# Shaping a minibinder for an RNI-like protein

How can a small protein grip a surface where charged groups, polar side chains and exposed aromatic rings lie side by side? Covering a ring can pay, but taking a charge out of water is costly unless it finds a partner. That is the problem posed by this site on an RNI-like protein from Gigasporaceae, and the starting design is an 87-residue minibinder. All structures and binding outcomes here are computed, and none comes from an experiment.

Target sequence: MKYLNISYCKNITDKSIYEIAESCHSLEFLYIAGLKYINESIAHLSPNIRYLDLAFCHNITNGVISKIARLYSNLEYIDLSGCKNITDVSICDIAHYCQKLEHFDISSCDISDLAIEKIATSSNNLKFLNIQLCGGISENAVKKLNSNIKVKGID

Starting binder: MELLGKLKLRFADDPDEIVTVKVTEEEFYALKFLERYQDALEANGRPSSDDDDDEVLAEREAVEEWARGQSEDLYNRIFNARYEIVD

Here is the predicted structure of the unmutated complex.
């Protein structure tokens, strides 16, 4: 099984995700948006993950994202939109370790120019960046991004 | 509550028209949450139903309240046509 979408399914917990990890060693595409009770288990999935949707997962922390960044080095797509418990630390770790990243959605996250500057220097394959409603990002930071990146949230 | 910016919407009933609206941070959150929820329903072949999570219900209500504050036309389009957040 390479593809699983359980986004917005009721009552999914870390226990549920651990069970998936034990049975699904080939996952590449995982959509688990809106699962408000998960955190630690997402760092125990298949290392082959390429697409990871974590939008609106309220329990996810910087510590877990740091583990994901190191473990899922094949990551091409990540959506962290609306993850209110992460900061620049998470974004910088993804930018630093996920060298295949092409699509990065961090809209509605509590981040600053530091995260953008790290993306600018470290995310060399990035094609799409969403920073809508991030509040603290300056035009000067955005100008440091490679011009090939389509940036959403600067209009 | 602070207005943070403009948001561009496209609706399935007229995909060539771009509708620009002004949203607060909370309104953007609700609109994006609901857009992604609807994407998940389509990807899984699931209809929207009364077994929805409490958060889904709360964010749908927030979008409904916001849309009524805009216009009756926008309200009807939000809940009778698929919308997507575009550039």
């Amino acid at each position: 099984m390479k593809y699983l979408n359980i986004s917005y399914c009721k009552n999914i917990t870390d226990k549920s995700i651990y069970e998936i990890a034990e049975s699904c060693h080939s996952l590449e595409f995982l959509y688990i948006a809106g699962l408000k009770y998960i955190n630690e288990s997402i760092a125990h999935l298949s290392p082959n993950i390429r697409y990871l949707d974590l939008a609106f997962c309220h329990n996810i922390t910087n510590g877990v994202i740091s583990k994901i960044a190191r473990l899922y080095s094949n990551l091409e797509y990540i959506d962290l939109s609306g993850c209110k418990n992460i900061t620049d630390v998470s974004i910088c770790d993804i930018a630093h370790y996920c060298q295949k990243l092409e699509h990065f959605d961090i809209s509605s996250c509590d981040i600053s120019d530091l995260a953008i500057e790290k993306i600018a220097t470290s995310s060399n394959n990035l094609k799409f960046l969403n920073i809508q409603l991030c509040g603290g990002i300056s035009e000067n930071a955005v100008k440091k991004l490679n011009s090939n990146i389509k940036v959403k949230g600067i209009d | 509550m602070e207005l943070l910016g403009k948001l561009k919407l496209r609706f399935a009933d007229d995909p060539d028209e771009i509708v620009t609206v002004k949203v607060t941070e909370e309104e953007f959150y609700a609109l994006k949450f609901l857009e992604r929820y609807q994407d998940a329903l389509e990807a899984n072949g699931r209809p929207s139903s009364d077994d929805d999570d409490d958060e889904v219900l709360a964010e749908r209500e927030a979008v409904e309240e916001w849309a009524r504050g805009q216009s009756e036309d926008l309200y009807n389009r939000i809940f009778n046509a698929r919308y997507e957040i575009v550039d």

Mutations are always in the binder. Each trial modifies the running best, initially the starting design, and is compared with it.

## Trial 1

Problem: What follows from F33->M, Y37->F and D51->W? In the first helix, F33 rests against target Y8 and F56, and Y37 against Y8. The loop residue D51 hydrogen-bonds through its backbone to target K10.

Solution: Predicted binding is weaker, and the starting design stays. No reliable pose emerges, so contacts cannot single out a culprit.

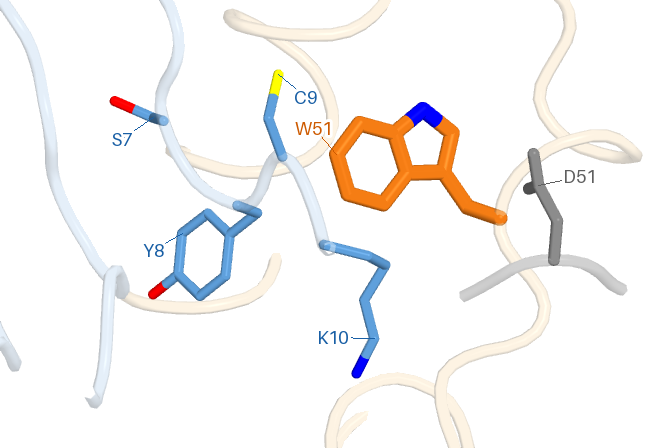
D51->W beside target S7, Y8, C9 and K10, with the old side chain gray, the new one orange and target residues blue. In every panel, a dashed line is a polar contact in that particular model; the text goes by what most predictions agree on, which may be fewer bonds.

## Trial 2

Problem: E25, in the first helix, forms a salt bridge with target K84. What does reversing its charge with E25->R do?

Solution: Predicted binding is stronger, making this the running best. Arginine lies against target L133 and hydrogen-bonds to the backbone of S108, C109 and L133. Its long reach and hydrogen-bond donors probably suit backbone oxygens that glutamate cannot engage.

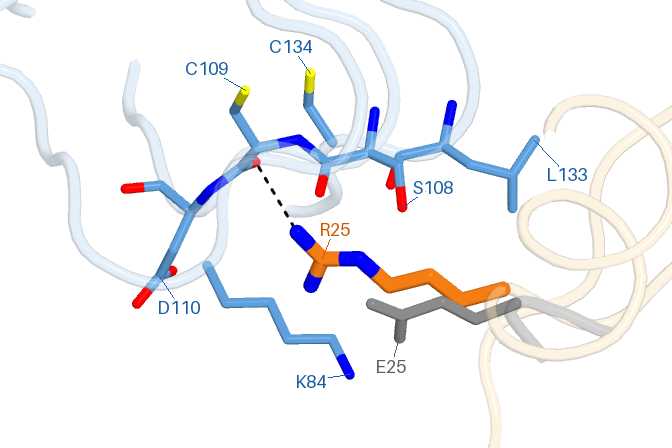
E25->R with target K84, S108, C109, D110, L133 and C134.

## Trial 3

Problem: How do D52->L and G69->Q fare? Loop residue D52 pairs with target K10, while G69, in the second helix, makes no lasting contact.

Solution: Predicted binding is essentially unchanged, and neither is kept. L52 only grazes K10 and Q69 finds no partner, suggesting that this salt bridge is dispensable.

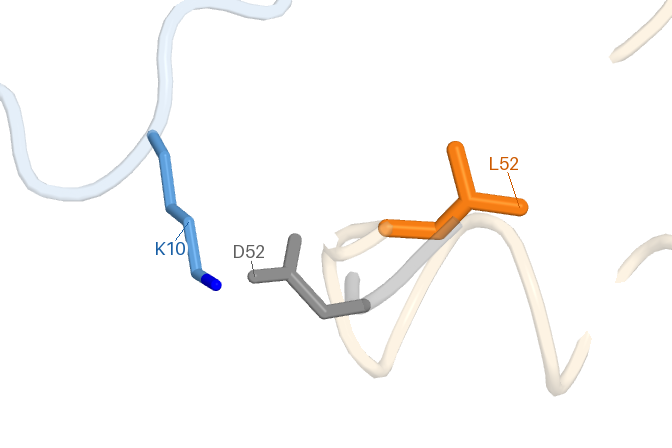
D52->L near target K10.

## Trial 4

Problem: R25 bonds to the target backbone at S108, C109 and L133, and strand residue I85 uses its backbone to bond to target K152. What happens with R25->W and I85->L?

Solution: The pair gives weaker predicted binding and is dropped. L85 keeps the backbone bond, while W25 holds on to L133 but loses the bonds to S108 and C109. Tryptophan's poorer supply of donors is the likelier cause.

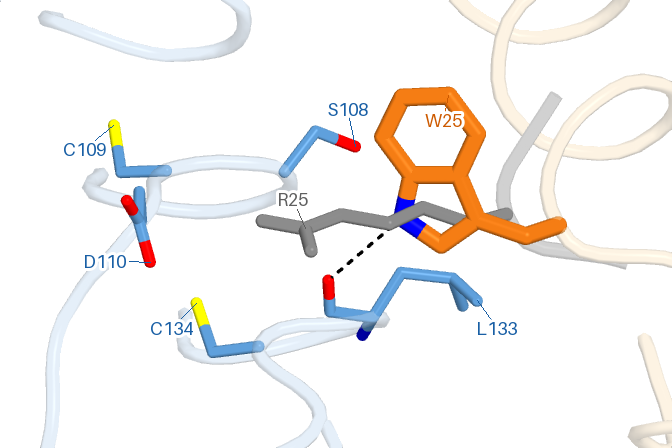
R25->W with target S108, C109, D110, L133 and C134.

## Trial 5

Problem: What do F33->L, R36->M and A43->Q do in the first helix? F33 and R36 both contact target Y8 and F56, R36 also pairs with target D53 and D79, and A43 brushes target N5.

Solution: Predicted binding is much weaker, with no trustworthy pose, so all are discarded. Methionine cannot balance the aspartates, a plausible cost, though the other mutations may contribute.

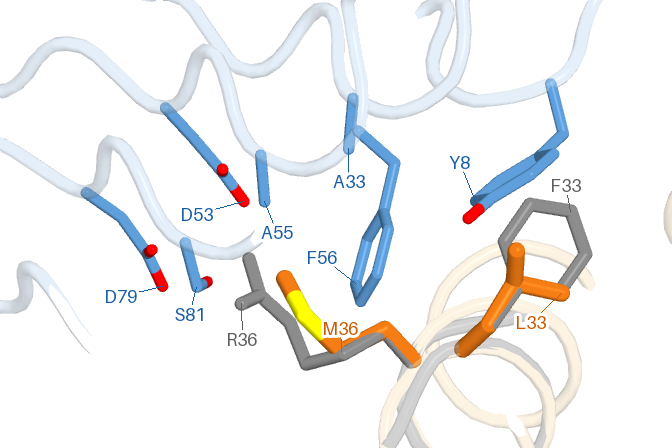
R36->M and F33->L with target Y8, D53, A55, F56 and D79.

## Trial 6

Problem: R36 bridges target D53 and D79 while leaning on Y8 and F56. What is the effect of R36->K?

Solution: Predicted binding holds level, and the running best stands. Lysine preserves those contacts and adds target A55, although binder K32 loses its bond to target S107. Either positive side chain appears to serve.

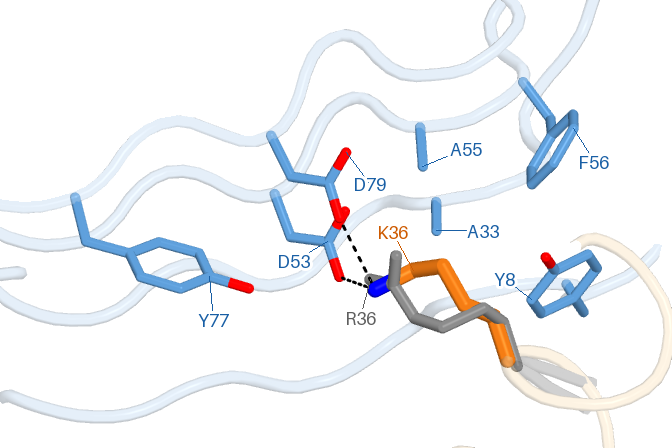
R36->K with target Y8, D53, A55, F56 and D79.

## Trial 7

Problem: What comes of Y29->D, D52->E and D87->A? Y29, in the first helix, lies against target F56, G82 and K84 and hydrogen-bonds to H58. D52 pairs with target K10, and terminal D87 skims target K150 and K152.

Solution: Predicted binding is much stronger, and all three are carried forward. D29 still touches F56, forms a salt bridge with K84 and hydrogen-bonds to target S108; E52 and A87 make only faint contact. Giving K84 an acidic partner again may explain the gain, but no variant isolates it.

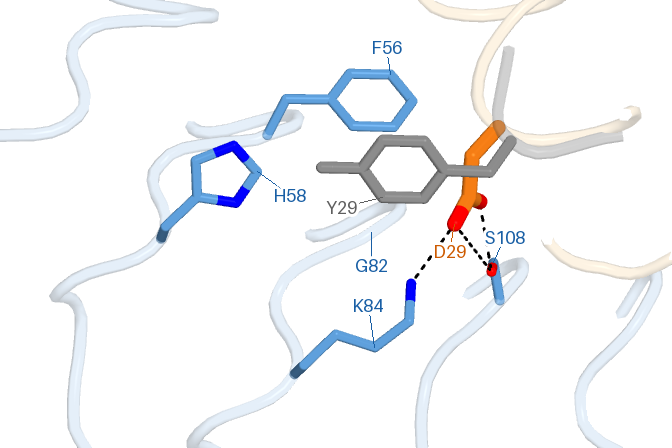
Y29->D with target F56, H58, G82, K84 and S108.

## Trial 8

Problem: R25 now pairs with target D110 as well as bonding to nearby backbone, D29 pairs with target K84, and Y37 touches target Y8. How does the design respond to R25->I, D29->F and Y37->V?

Solution: The set is rejected, with much weaker predicted binding and no dependable pose. Nonpolar side chains cannot make those salt bridges, which probably matters, though valine's share is unknown.

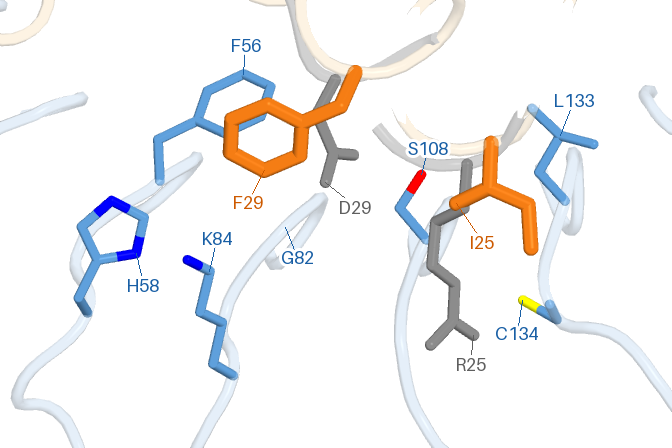
R25->I and D29->F with target F56, H58, K84, S108 and L133.

## Trial 9

Problem: F33 sits against the rings of target Y8 and F56. What does F33->I alone do?

Solution: Predicted binding is weaker, so phenylalanine stays. Isoleucine still reaches both rings, but binder A40 loses target Y8 and binder E55 loses its bond to target H58. A flat ring probably fits here better than a branched chain.

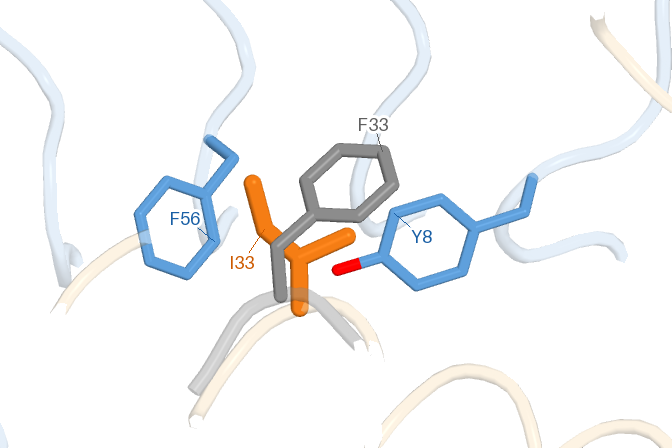
F33->I with target Y8 and F56.

## Trial 10

Problem: What about R25->Y, A43->S and I85->W? R25 engages target D110 and the backbone of C109, L133 and C134. A43 brushes target Y3 and N5, and I85 bonds through its backbone to target K152.

Solution: Much weaker predicted binding rules the set out. Y25 bonds to target K84 and the S108 backbone instead of arginine's partners, while S43 and W85 change little in contact. Losing arginine's network is the likeliest explanation.

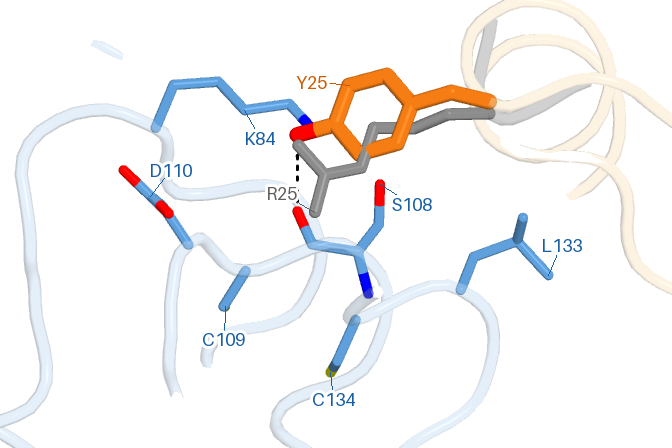
R25->Y with target K84, S108, C109, D110, L133 and C134.

## Trial 11

Problem: E55, in the second helix, touches and hydrogen-bonds to target H58. What changes with E55->Q?

Solution: Predicted binding is about the same, and E55 remains. Glutamine only skims target H58 and K36, so the original bond seems to contribute little.

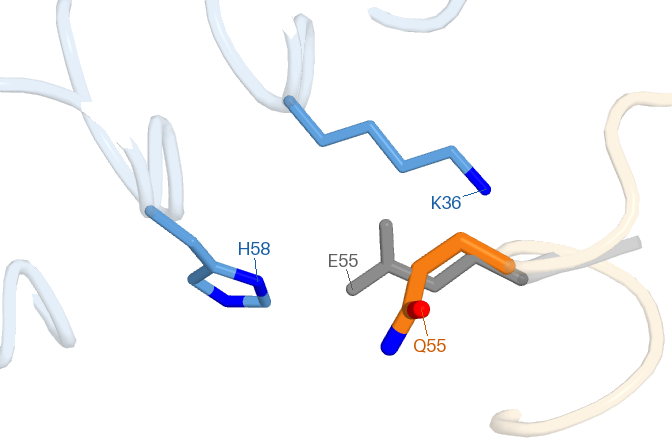
E55->Q with target K36 and H58.

## Trial 12

Problem: L3, near the binder's N-terminus, rests on target L133 and G135. How does L3->Y fare?

Solution: No real shift in predicted binding appears, and it is not adopted. Tyrosine touches the same residues, apparently gaining nothing from its ring.

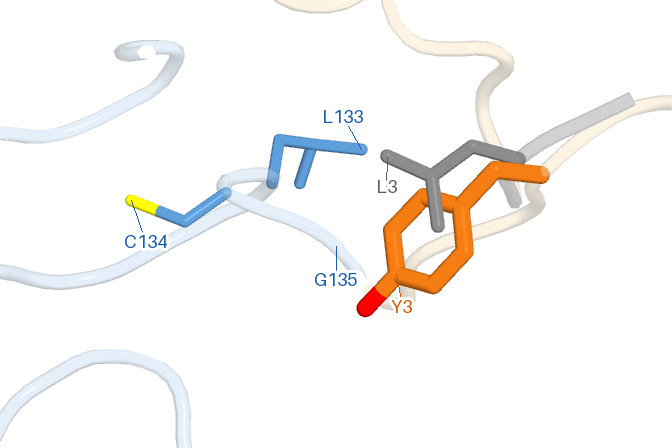
L3->Y with target L133, C134 and G135.

## Trial 13

Problem: What follows from K32->E and D53->R? K32, in the first helix, contacts target F56 and S81, bonds to S107 and pairs with D105. The binder's loop residue D53 pairs with the target's K36.

Solution: Predicted binding becomes much weaker, no credible pose is found, and both are dropped. Each mutation would set like charges together, so either or both could be responsible.

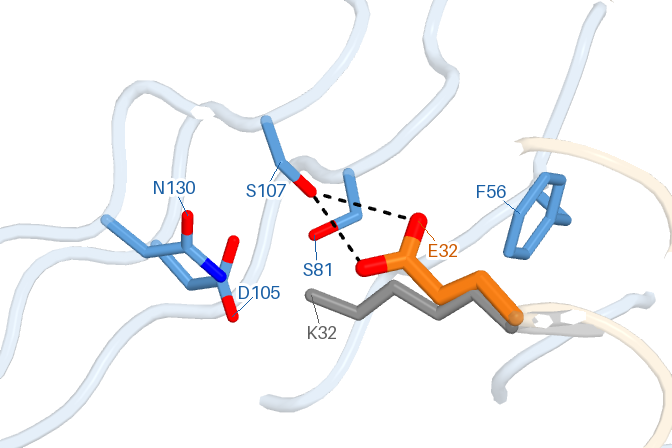
K32->E with target F56, S81, D105, S107 and N130.

## Trial 14

Problem: What does the polar substitution L3->Q do where leucine touches target L133 and G135?

Solution: Predicted binding hardly moves, and L3 stays. Glutamine makes no persistent contact, which suggests that this packing is peripheral.

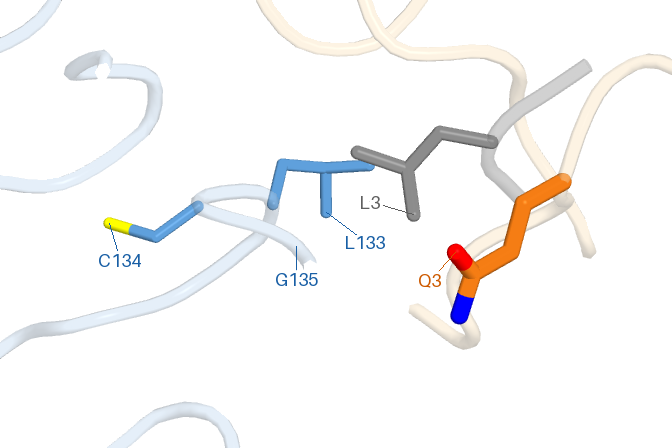
L3->Q with target L133, C134 and G135.

## Trial 15

Problem: How do R36->K and N44->Q act together? R36 touches target Y8 and pairs with target D53 and D79. N44, further along the first helix, touches target N5 and bonds to its backbone.

Solution: Stronger predicted binding makes this the running best. Binder K36 keeps the salt bridges, and Q44 adds bonds to the target's N5 side chain and S7 backbone. Binder F33 gains a backbone bond to Y8, while K32 loses target S81 and S107. Since R36->K alone was neutral in an earlier design, glutamine's extra reach is the likelier contributor, though it is untested alone.

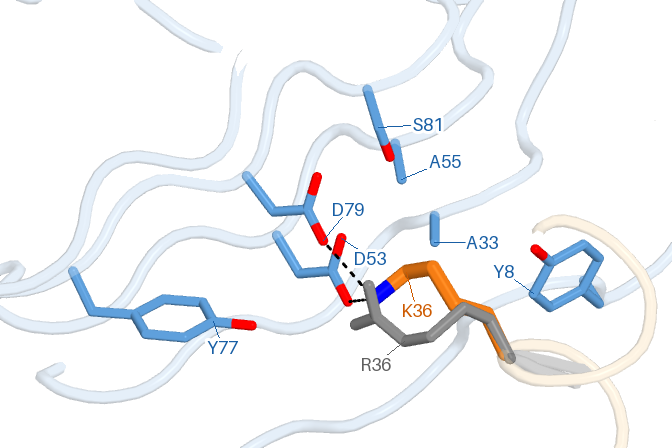
R36->K with target Y8, D53, A55, D79 and S81.

## Trial 16

Problem: G5, in the first strand, grazes target L133. F33 contacts target Y8 and F56 and bonds to Y8 through its backbone. What do G5->L and F33->V bring?

Solution: Predicted binding is weaker, and neither is retained. L5 brushes target Q132. V33 touches both rings but loses the backbone bond, and binder K36 and A40 lose Y8. This echoes F33->I, although L5 may also cost something.

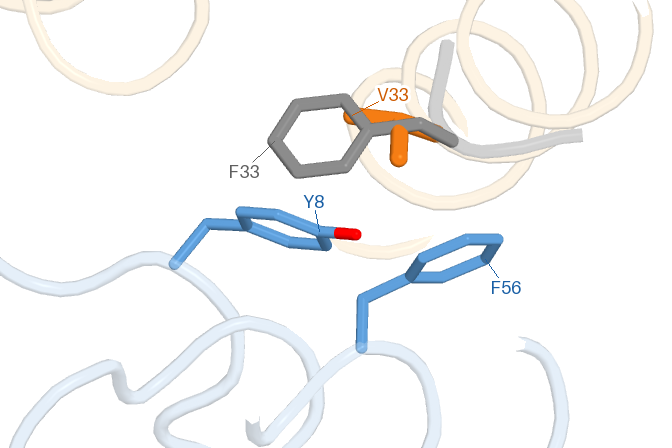
F33->V with target Y8 and F56.

## Trial 17

Problem: A87 lightly touches target Q132 and K152. What does A87->G do?

Solution: Predicted binding is comparable, so alanine remains. Glycine gains a backbone hydrogen bond to Q132, perhaps worth little at a chain end.

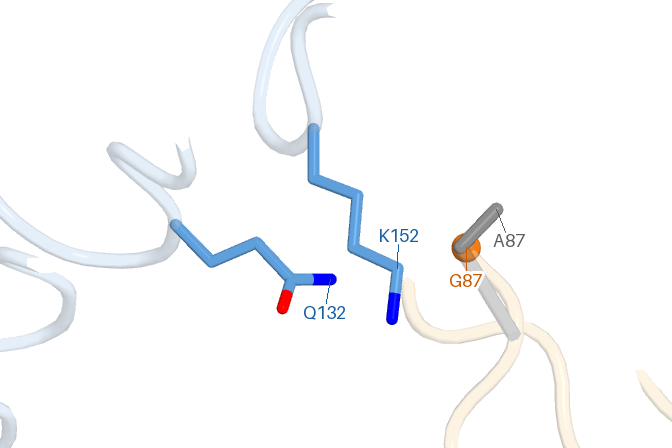
A87->G with target Q132 and K152.

## Trial 18

Problem: G5 skims target L133, and loop residue R46 skims target S7, Y8 and C9. What results from G5->I and R46->A?

Solution: Predicted binding is weaker, and the running best stands. I5 settles against L133, binder L3 loses its contacts there, and A46 has no stable partner. These contacts do not clearly explain the decline, since L3->Q was tolerated.

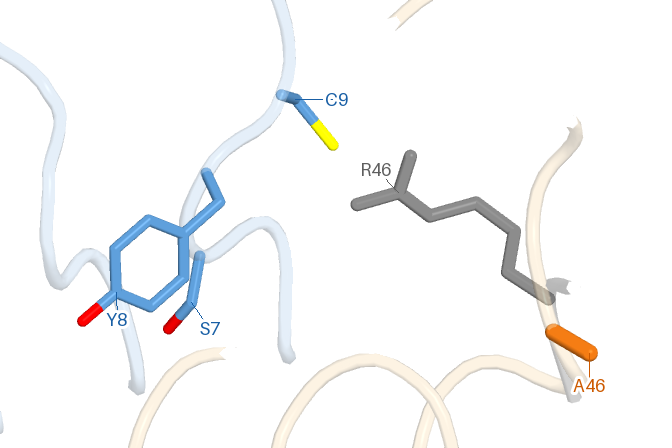
R46->A with target S7, Y8 and C9.

## The best design and what the target favors

The best design comes from trial 15 and carries E25->R, Y29->D, R36->K, N44->Q, D52->E and D87->A. Its predicted binding is much stronger than the starting design's, and its interface is modelled with confidence.

Final binder: MELLGKLKLRFADDPDEIVTVKVTREEFDALKFLEKYQDALEAQGRPSSDDEDDEVLAEREAVEEWARGQSEDLYNRIFNARYEIVA

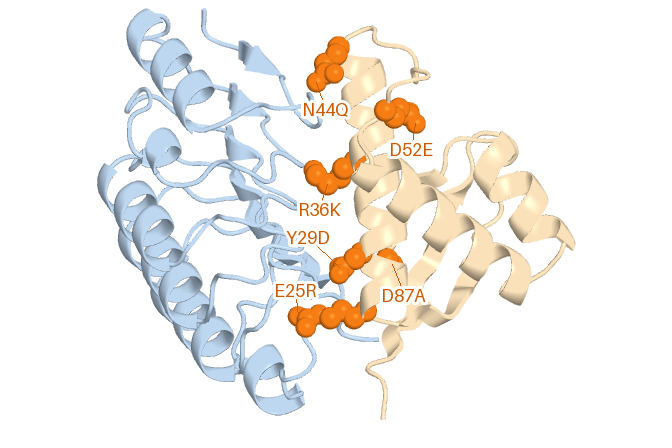
The final complex, with the target pale blue, the binder pale orange and side chains that differ from the start as orange spheres.

The predictions favor an interface carried by the binder's first helix. Position 25 suits arginine, reaching target D110 and the backbone around C109 and L133. Aspartate at 29 meets target K84, lysine at 32 meets target D105, and lysine or arginine at 36 meets target D53 and D79. Phenylalanine at 33 fits against target Y8 and F56, and glutamine at 44 reaches target N5 and S7. Binder F28, never varied, covers target S107, S108, Q132 and L133, while Y37 and A40 flank target Y8.

Binder positions 3, 52, 55 and 87 appear tolerant. The predictions argue against a branched side chain at 33 and, from combined mutations only, against uncharged replacements at 25 or 36, charge reversals at 32 and 53, and bulk at 5.